Mutating an antibody Fv against a Capnocytophaga HTH LytTR-type domain-containing protein

The target is an HTH LytTR-type domain-containing protein from Capnocytophaga, or possibly one domain of it: MYVEAILNPNYVLMTQEGTYLVEYLIGEVVFTTSISRAMIFTDLHVAHRFKTLLYERFRIKVSVNTYIY

The starting Fv, with VH and VL each numbered sequentially: VH: QVQLQQPGAELVKPGASVKLSCKASGYDITYSIMNWVKQRPGQGLEWIGNIIIFSELTHYNEKFKNKATLTVDTSSSTAYMQLSSLTSDDSAVYYCANEEDPTVYWGQGTLVTVSA VL: DIVMTQAAPSVPVTPGESVSISCRSSKSLLVEGDIYGLYWFLQRPGQSPQLLIYRASDRASGVPDRFSGSGSGTAFTLRISRVEAEDVGVYYCLQALNMRGTFGAGTKLELK

Co-folded model of the target and the binder:
């Protein structure tokens, strides 16, 4: 674990079913069980805005989780 | 009527910057993805980057990450691309293309001419 | 970086014939399940591009059914049945993995 990762963590968006947001394609969101393939957010505010997008457009609830790999 | 409005042309000097606009009308772009595409005369299409409007999450082609900066003003439904440190290689038509299910809307392009 | 290859720079065709345009990628374009991040666009002379096919095989709104996409993995094909004069232009494939795009060099469809 690098000092940079602790100070500037990454974030992923996770469903209650334990799947992770992977891609946002023309009108479609894609989820995976593999956290290593998850879309990575480096800015917490951007991650929360995307969480809002998922609910407002798709009615999909996710949590913003810290991810250190 | 769905439209992406781009200025027809921009004449700029080498070393300067230019900020290209793409104004959406006729639909709500809130949850859409705005892409930017370069085409030099007689050449193919090059993808520059995109911005997811609501989240402002951006992605860039590595070739353009130090050339282009993508932003959006949601209150005016306008996306912007700033091109910096212009050279003759930047002379091209620049399209905006908005991904909105189930299609992609395209602007008519802005011709950028970099000339001394 | 994903390299997209359209091996044929041009394809001559007689109206009424069917043609196929090929696109290959340097790595699999599978996103998840059976979803591929592969798109086809047509740019007619003097016009902006238009979307024909998304997710390798889905036709965009307003695109005639004589256009069809197929393929998987690293090899994709756009088929145009009963080519019409208005189909003249340059056809581009685009990969869209990891929210990043790469266009192929294009294949020009020309009437003979």
């Amino acid at each position: 674990m690098y000092v940079e990762a602790i100070l500037n963590p990454n974030y992923v968006l996770m469903t209650q079913e334990g799947t992770y947001l992977v891609e946002y394609l023309i009108g479609e969101v894609v989820f995976t069980t593999s956290i290593s393939r998850a879309m990575i957010f480096t800015d917490l505010h951007v991650a929360h805005r995307f969480k809002t997008l998922l609910y407002e457009r798709f009615r999909i609830k996710v949590s913003v989780n810290t991810y250190i790999y | 009527q769905v439209q992406l409005q781009q200025p027809g042309a921009e004449l700029v000097k080498p070393g300067a910057s230019v900020k290209l606009s793409c104004k959406a009308s006729g639909y709500d772009i809130t949850y859409s993805i705005m892409n930017w595409v370069k085409q030099r005369p007689g050449q193919g299409l090059e993808w520059i980057g995109n911005i997811i409007i609501f989240s402002e999450l951006t992605h860039y082609n590595e070739k353009f990450k130090n050339k282009a900066t993508l932003t959006v003003d949601t209150s005016s439904s306008t996306a912007y691309m700033q091109l910096s440190s212009l050279t003759s290689d930047d002379s091209a038509v620049y399209y905006c293309a908005n991904e909105e299910d189930p299609t992609v809307y395209w602007g008519q392009g802005t011709l950028v001419t970099v000339s001394a | 970086d994903i390299v997209m290859t359209q091996a044929a720079p041009s394809v001559p065709v007689t109206p009424g014939e069917s043609v196929s345009i090929s696109c290959r990628s340097s790595k699999s374009l599978l996103v998840e399940g059976d979803i591929y991040g592969l798109y086809w666009f047509l740019q007619r002379p003097g016009q902006s591009p238009q979307l024909l096919i998304y997710r390798a095989s889905d036709r965009a709104s307003g695109v005639p059914d004589r256009f069809s996409g197929s393929g998987s993995g690293t090899a994709f094909t756009l088929r145009i049945s009963r080519v019409e004069a208005e189909d003249v232009g340059v056809y581009y494939c685009l990969q869209a993995l990891n929210m990043r795009g790469t266009f192929g060099a294009g294949t020009k469809l020309e009437l003979k």

Every structure and every effect on binding described here is a computational judgment of a modelled interface, and none has been measured.

1. Introduced into the starting design, which is the first reference, VL R55Y and VL N98D are a large setback for predicted binding. In the reference, VL Arg55 in CDR-L2 forms a salt bridge with the target's Glu28, and VL Asn98 in CDR-L3 makes a backbone hydrogen bond with the target's Glu23. The variant cannot be placed reliably on the target. Tyrosine cannot form the salt bridge, and aspartate may be repelled by Glu23, but the two effects cannot be separated. Both mutations are dropped.

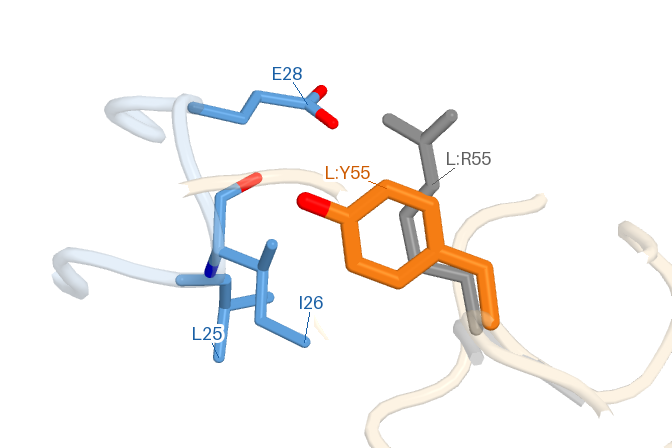
VL R55Y is laid onto the reference pose beside target Leu25, Ile26 and Glu28, with the old side chain gray, the new one orange and the target's residues blue. Dashes in these pictures mark polar contacts in a single prediction; the text counts only contacts that most of the models share.

2. If the binder is edited by VH Y31Q and VH P102Y, it is expected to bind about as strongly as before. VH Tyr31 in CDR-H1 lies against the target's helical Leu53, Glu56 and Arg57 and makes backbone hydrogen bonds with Tyr24 and Arg57. Glutamine keeps only the contact with Glu56. In CDR-H3, VH Pro102 merely grazes the target's Ile26, whereas tyrosine rests on Gly27 and Glu28. VH Val104 also reaches Ile26, while CDR-H2 loses some packing on the target's aromatic residues. Gains and losses may cancel, and the reference is unchanged.

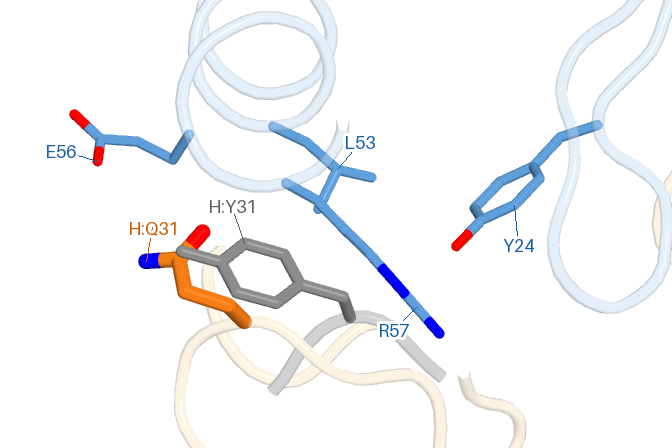
VH Y31Q is shown with target Tyr24, Leu53, Glu56 and Arg57.

3. With VL E32G and VL L97A in place, the binder is predicted to hold the target far more loosely. VL Glu32 in CDR-L1 packs against the target's Val30 and Thr32, hydrogen-bonds to Thr32 and forms a salt bridge with Arg37. VL Leu97 in CDR-L3 only brushes the target's Glu23. The variant has no dependable binding position. Removing the well-connected glutamate is the likelier cause, though the alanine may contribute, and neither mutation is kept.

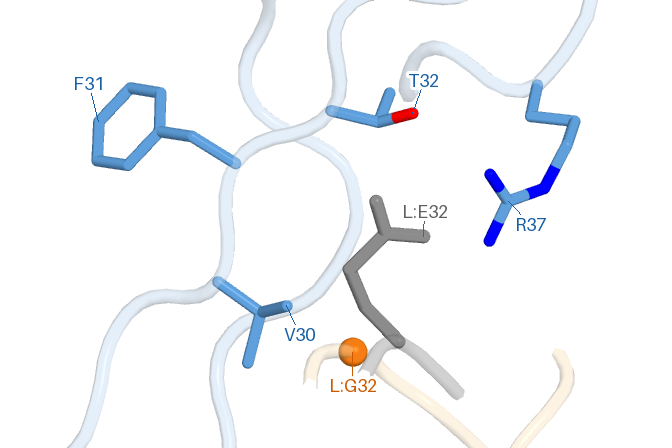
VL E32G is laid onto the reference pose beside target Val30, Phe31, Thr32 and Arg37.

4. The VL L97K variant is computed to be about as good a binder as the reference. Like leucine, lysine makes only glancing contact with the target's Glu23, and no salt bridge appears despite the opposite charges. This side chain seems too peripheral for the added charge to matter, so leucine stays.

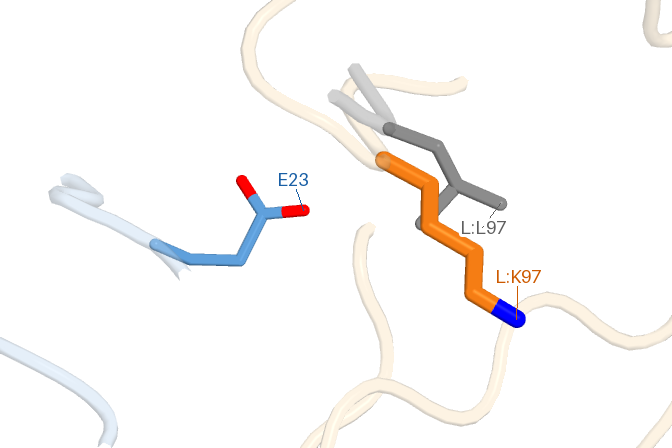
VL L97K is shown with target Glu23.

5. The binder bearing VH D101V underperforms the reference in the prediction. VH Asp101 in CDR-H3 rests on the target's loop at Ile26 and Gly27. Valine might seem a natural partner for isoleucine, yet the modelled complex becomes uncertain. The contacts do not explain this, although a small polar residue may suit the shape or solvent exposure of CDR-H3. Aspartate is retained.

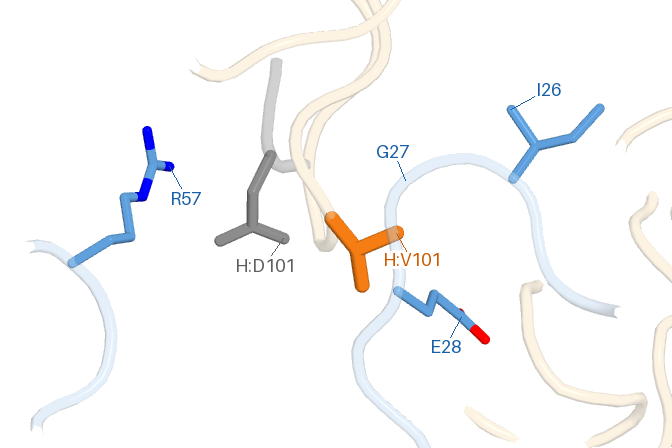
VH D101V is shown with target Ile26, Gly27, Glu28 and Arg57.

6. For the VH Y31D variant, the predicted affinity declines. The tyrosine ring that covers the target's Leu53, Glu56 and Arg57 gives way to a short, charged side chain, and no convincing pose results. Since neutral glutamine is tolerated in variant 2, albeit with a second mutation, losing the ring may be only part of the cost. Aspartate also has less reach and may be repelled by Glu56. The mutation is discarded.

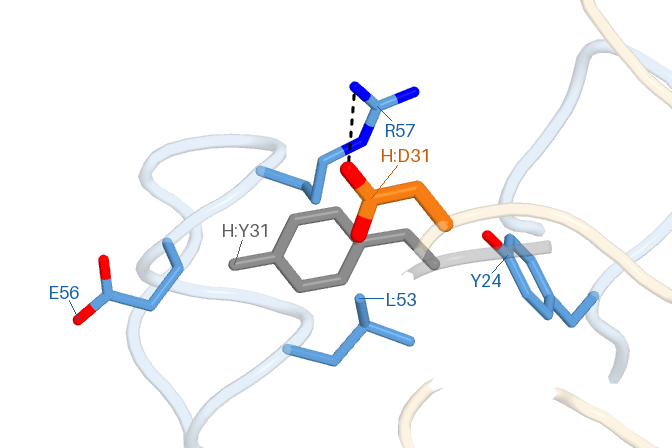
VH Y31D is shown with target Tyr24, Leu53, Glu56 and Arg57.

7. Introduced together, VH T103M and VL Y39M are a severe setback for modelled binding. Both original residues face the target's Ile26: VH Thr103 in CDR-H3 scarcely reaches it, while VL Tyr39 in CDR-L1 packs against it. The variant's position on the target is unresolved. Flexible methionine may be a poor substitute for a flat ring, or the longer side chain at VH 103 may disturb CDR-H3. Neither is carried forward.

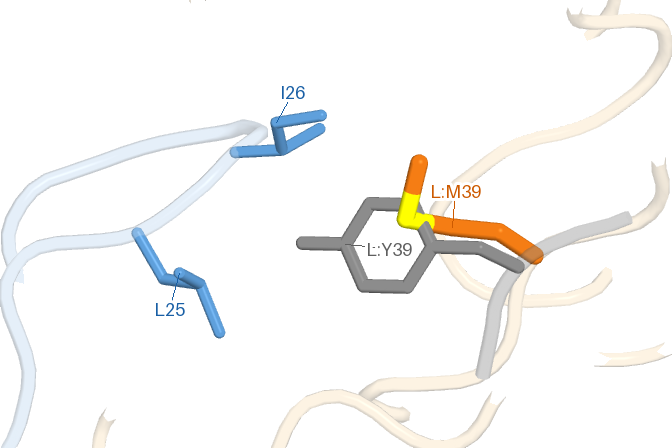
VL Y39M is shown with target Leu25 and Ile26.

8. If the binder is edited by VH T103L and VL D58N, it is expected to bind much less strongly. VH Thr103 has only its marginal contact with the target's Ile26, and VL Asp58 in CDR-L2 has no consistent contact at all, so the contacts do not account for the loss of a reliable pose. This variant and variant 7 both put a larger hydrophobic residue at VH 103, which suggests that threonine supports the loop, but neither isolates that change. The reference stands.

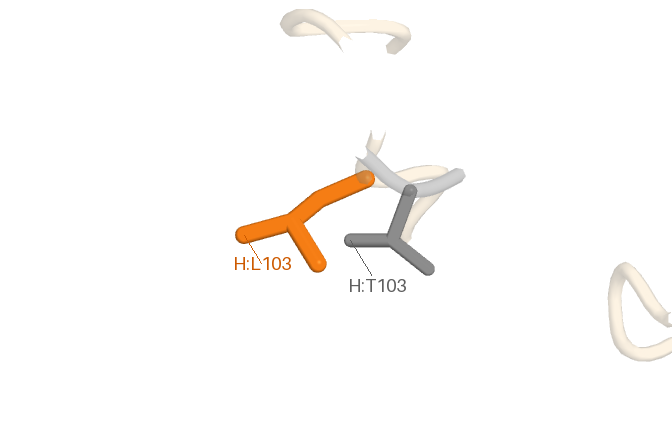
VH T103L is laid onto the reference pose, with no target residue close enough to be drawn.

9. With VL E32S in place, the binder is predicted to hold the target more loosely, and its pose is uncertain. Serine can form hydrogen bonds, but it lacks the charge to pair with the target's Arg37 and the length to lie along Val30 and Thr32. This single mutation supports the inference from variant 3 that glutamate's reach and charge matter here. VL Glu32 stays.

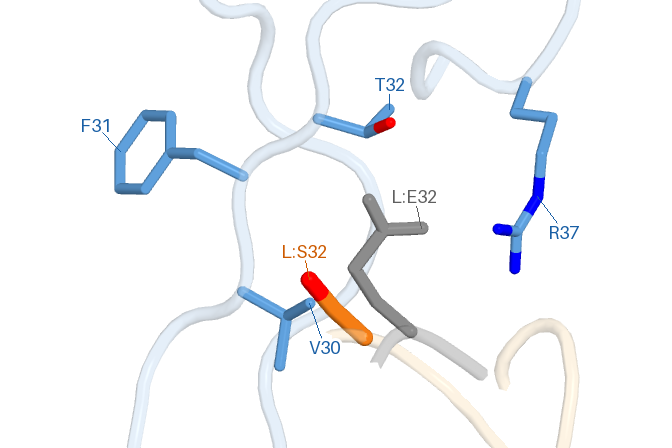
VL E32S is shown with target Val30, Phe31, Thr32 and Arg37.

10. The VH S55V variant is computed to be a far better binder than the reference. VH Ser55 in CDR-H2 sits against Arg49 and Phe50 on a target helix. Valine keeps these contacts and adds Val46, probably because its branched, nonpolar side chain fits this hydrophobic surface better than a hydroxyl does. Elsewhere, VH Val104 gains contact with the target's Ile26, VH Leu57 loses Phe41 and Phe50, and VH Glu100 loses its salt bridge with Arg57. Despite those losses, this variant becomes the reference.

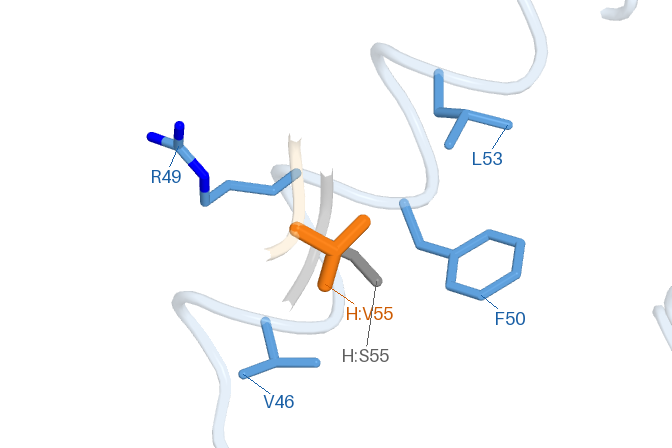
VH S55V is shown with target Val46, Arg49, Phe50 and Leu53.

11. The binder bearing VH Y31N and VH D101Y falls far short of the new reference in the prediction. At VH 31, asparagine keeps the contact with the target's Leu53 and the backbone hydrogen bond with Arg57 but no longer reaches Glu56. At VH 101, tyrosine rests on the target's Gly27 just as aspartate does. So small a change in contacts hardly explains so large a drop. Both positions have already fared poorly in single mutations, so either could be responsible, and both revert.

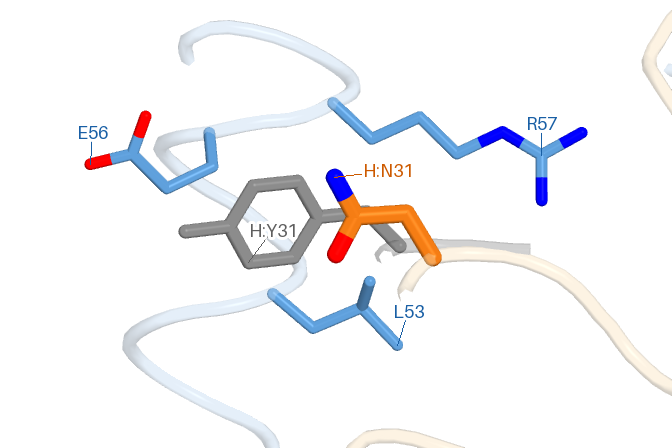
VH Y31N is shown with target Leu53, Glu56 and Arg57.

12. For the variant with VH L57W and VH P102R, the predicted affinity improves. VH Leu57 in CDR-H2 now only skims the target's Val46, whereas the broad tryptophan ring spreads over Met39, Phe41, Val46 and Phe50. VH Pro102 has no stable contact, but arginine lies against the target's Glu28 and forms a salt bridge with it. Its backbone, which unlike proline's has an amide hydrogen, also hydrogen-bonds to that of Ile26. Nearby, VH Glu99 gains a hydrogen bond to the Ile26 backbone and VH Glu100 recovers its salt bridge with Arg57. VH Tyr31 loses its backbone bond with Arg57, and VH Asp101 its packing on Gly27. Either mutation could supply the gain, and both enter the reference.

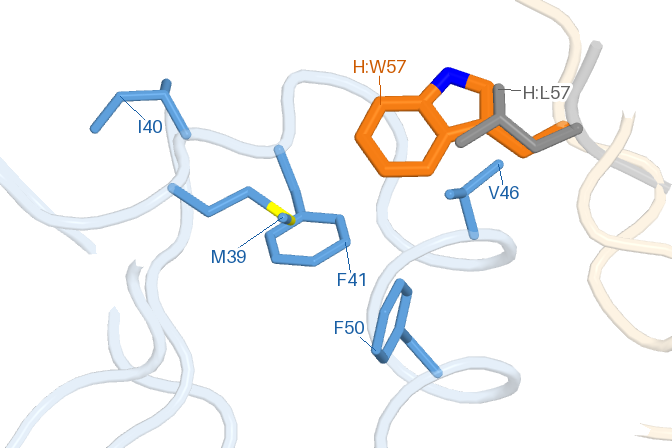
VH L57W is shown with target Met39, Ile40, Phe41, Val46 and Phe50.

13. Introduced into this reference, VL V31I and VL R55M are an improvement for predicted binding. VL Val31 in CDR-L1 contacts the target's Glu23 and Val30 and makes a backbone hydrogen bond with Arg37. The slightly longer isoleucine preserves these and reaches Val22 and Leu25. At VL 55, methionine gives up the salt bridge with the target's Glu28 but still lies against it and adds Leu25, which VL Tyr39 now touches too. Better burial of Leu25 is a plausible shared cause. The lost charge may be affordable because VH Arg102, absent in variant 1, now pairs with Glu28. Both mutations are carried forward.

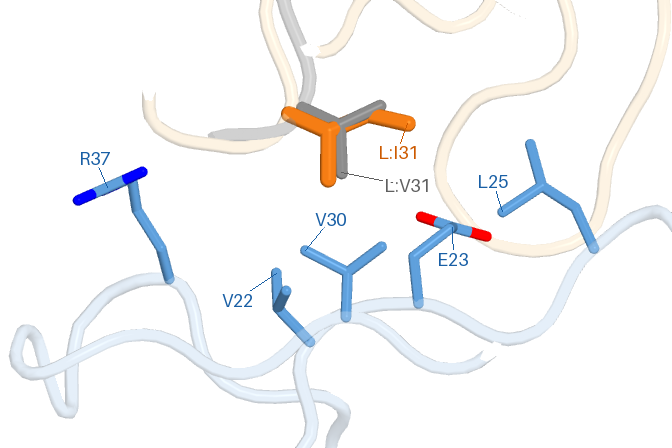
VL V31I is shown with target Val22, Glu23, Leu25, Val30 and Arg37.

14. If the binder is edited by VH E99R and VL I35L, it is expected to bind far less strongly. VH Glu99 in CDR-H3 packs on the target's Ile26 and hydrogen-bonds to its backbone. Arginine does the same and adds contacts with Gly27, Glu28 and Arg57, including a salt bridge to Glu28. At VL 35 in CDR-L1, leucine touches the target's Val30 as isoleucine does, and VL Ala96 picks up Ile26. However, VH Arg102 loses its backbone bond with Ile26 and its packing on Glu28, and VH Ile52 loses Phe50. The new arginine may compete with VH Arg102, though the leucine cannot be excluded. More contacts need not mean a better interface, and the pair is rejected.

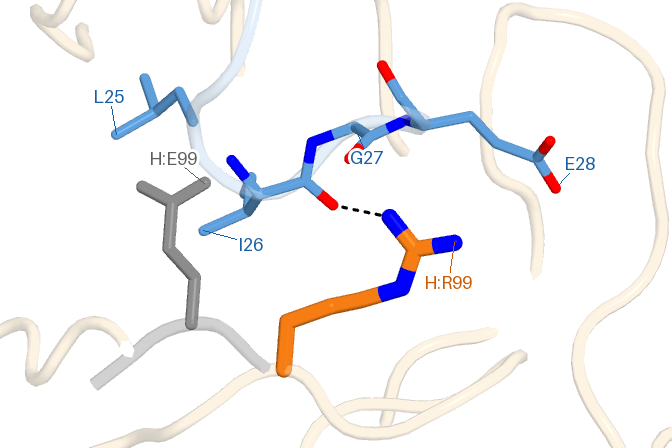
VH E99R is shown with target Leu25, Ile26, Gly27 and Glu28.

15. With VH F54E and VH R102K in place, the binder is predicted to hold the target more loosely. VH Phe54 in CDR-H2 covers the target's helical Arg49, Thr52 and Leu53. Glutamate keeps only the backbone hydrogen bond with Arg49 and forms no salt bridge with it. At VH 102, lysine preserves the backbone bond with the target's Ile26 and the packing on Glu28 but loses the salt bridge. Either loss could explain the decline, and the reference is kept.

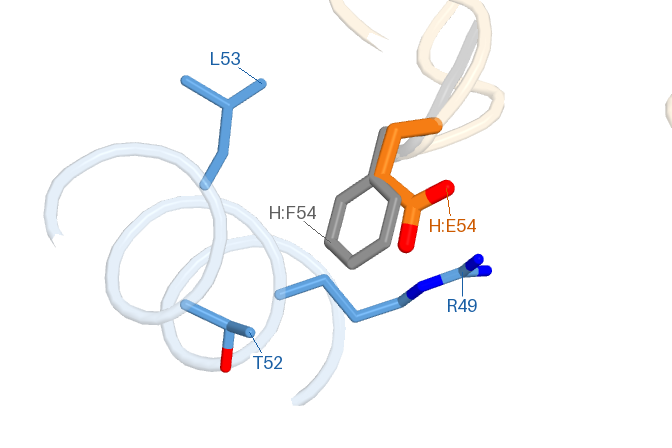
VH F54E is shown with target Arg49, Thr52 and Leu53.

16. The variant with VH D101E and VL Y54S is computed to be a worse binder than the reference. At VH 101, both acidic residues make only slight contact with the target's Ile26, Gly27 and Arg57. In the VL framework, Tyr54 packs against Ile26, whereas serine makes no lasting contact, and the neighboring VL Met55 loses Leu25. The missing ring is the more visible explanation, but no replacement of VH Asp101 has fared well, so it may share the blame. Neither mutation is kept.

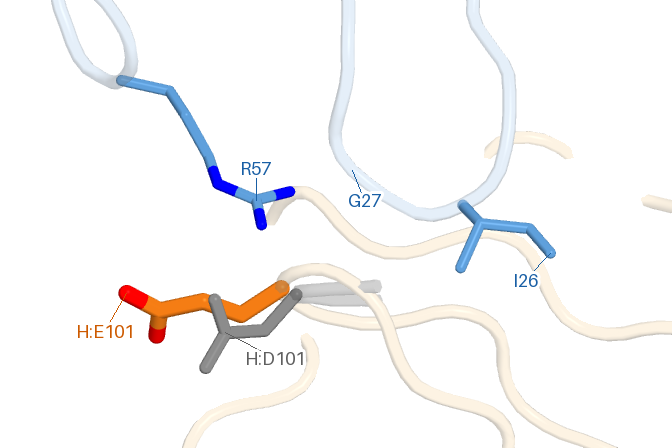
VH D101E is shown with target Ile26, Gly27 and Arg57.

The best design overall is variant 13, which carries VH S55V, L57W and P102R with VL V31I and R55M. It is predicted to bind far better than the starting design, and its interface is modelled with confidence.

Its sequence is: VH: QVQLQQPGAELVKPGASVKLSCKASGYDITYSIMNWVKQRPGQGLEWIGNIIIFVEWTHYNEKFKNKATLTVDTSSSTAYMQLSSLTSDDSAVYYCANEEDRTVYWGQGTLVTVSA VL: DIVMTQAAPSVPVTPGESVSISCRSSKSLLIEGDIYGLYWFLQRPGQSPQLLIYMASDRASGVPDRFSGSGSGTAFTLRISRVEAEDVGVYYCLQALNMRGTFGAGTKLELK

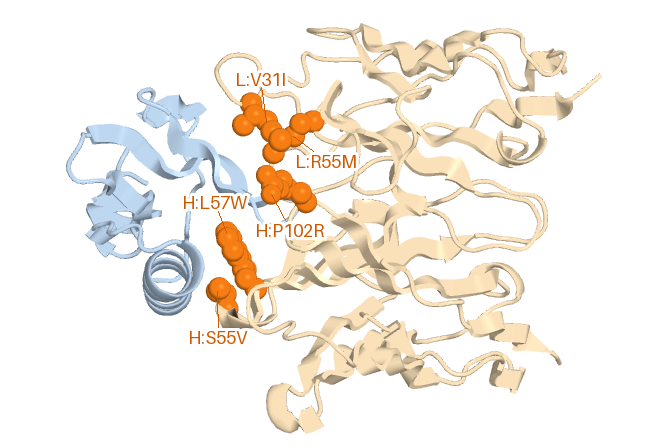
The whole final complex is shown with the target pale blue, the binder pale orange and the side chains that differ from the start as orange spheres.

On this target, the predictions favor fuller nonpolar coverage of two surfaces. One runs from Met39 and Phe41 along the helix bearing Val46, Phe50 and Leu53. It suits a small branched residue at VH 55, where valine is the only gain traced to a single mutation, with large aromatic residues at VH 54 and 57 and tyrosine at VH 31. The other comprises Val22, Leu25, Ile26 and Val30, and suits isoleucine at VL 31, methionine at VL 55 and tyrosine at VL 39 and 54. Around these surfaces, the predictions favor long charged side chains with specific partners: VL Glu32 for the target's Arg37, VH Glu100 for Arg57 and VH Arg102 for Glu28, with VH Glu99 bonding to the Ile26 backbone.

The predictions disfavor shortening VL Glu32, putting a short polar residue at VH 31 and replacing VH Asp101. On the less certain evidence of paired mutations, they also disfavor removing the aromatic rings around the target's Ile26 and Leu53, enlarging VH Thr103 and crowding another arginine toward Glu28.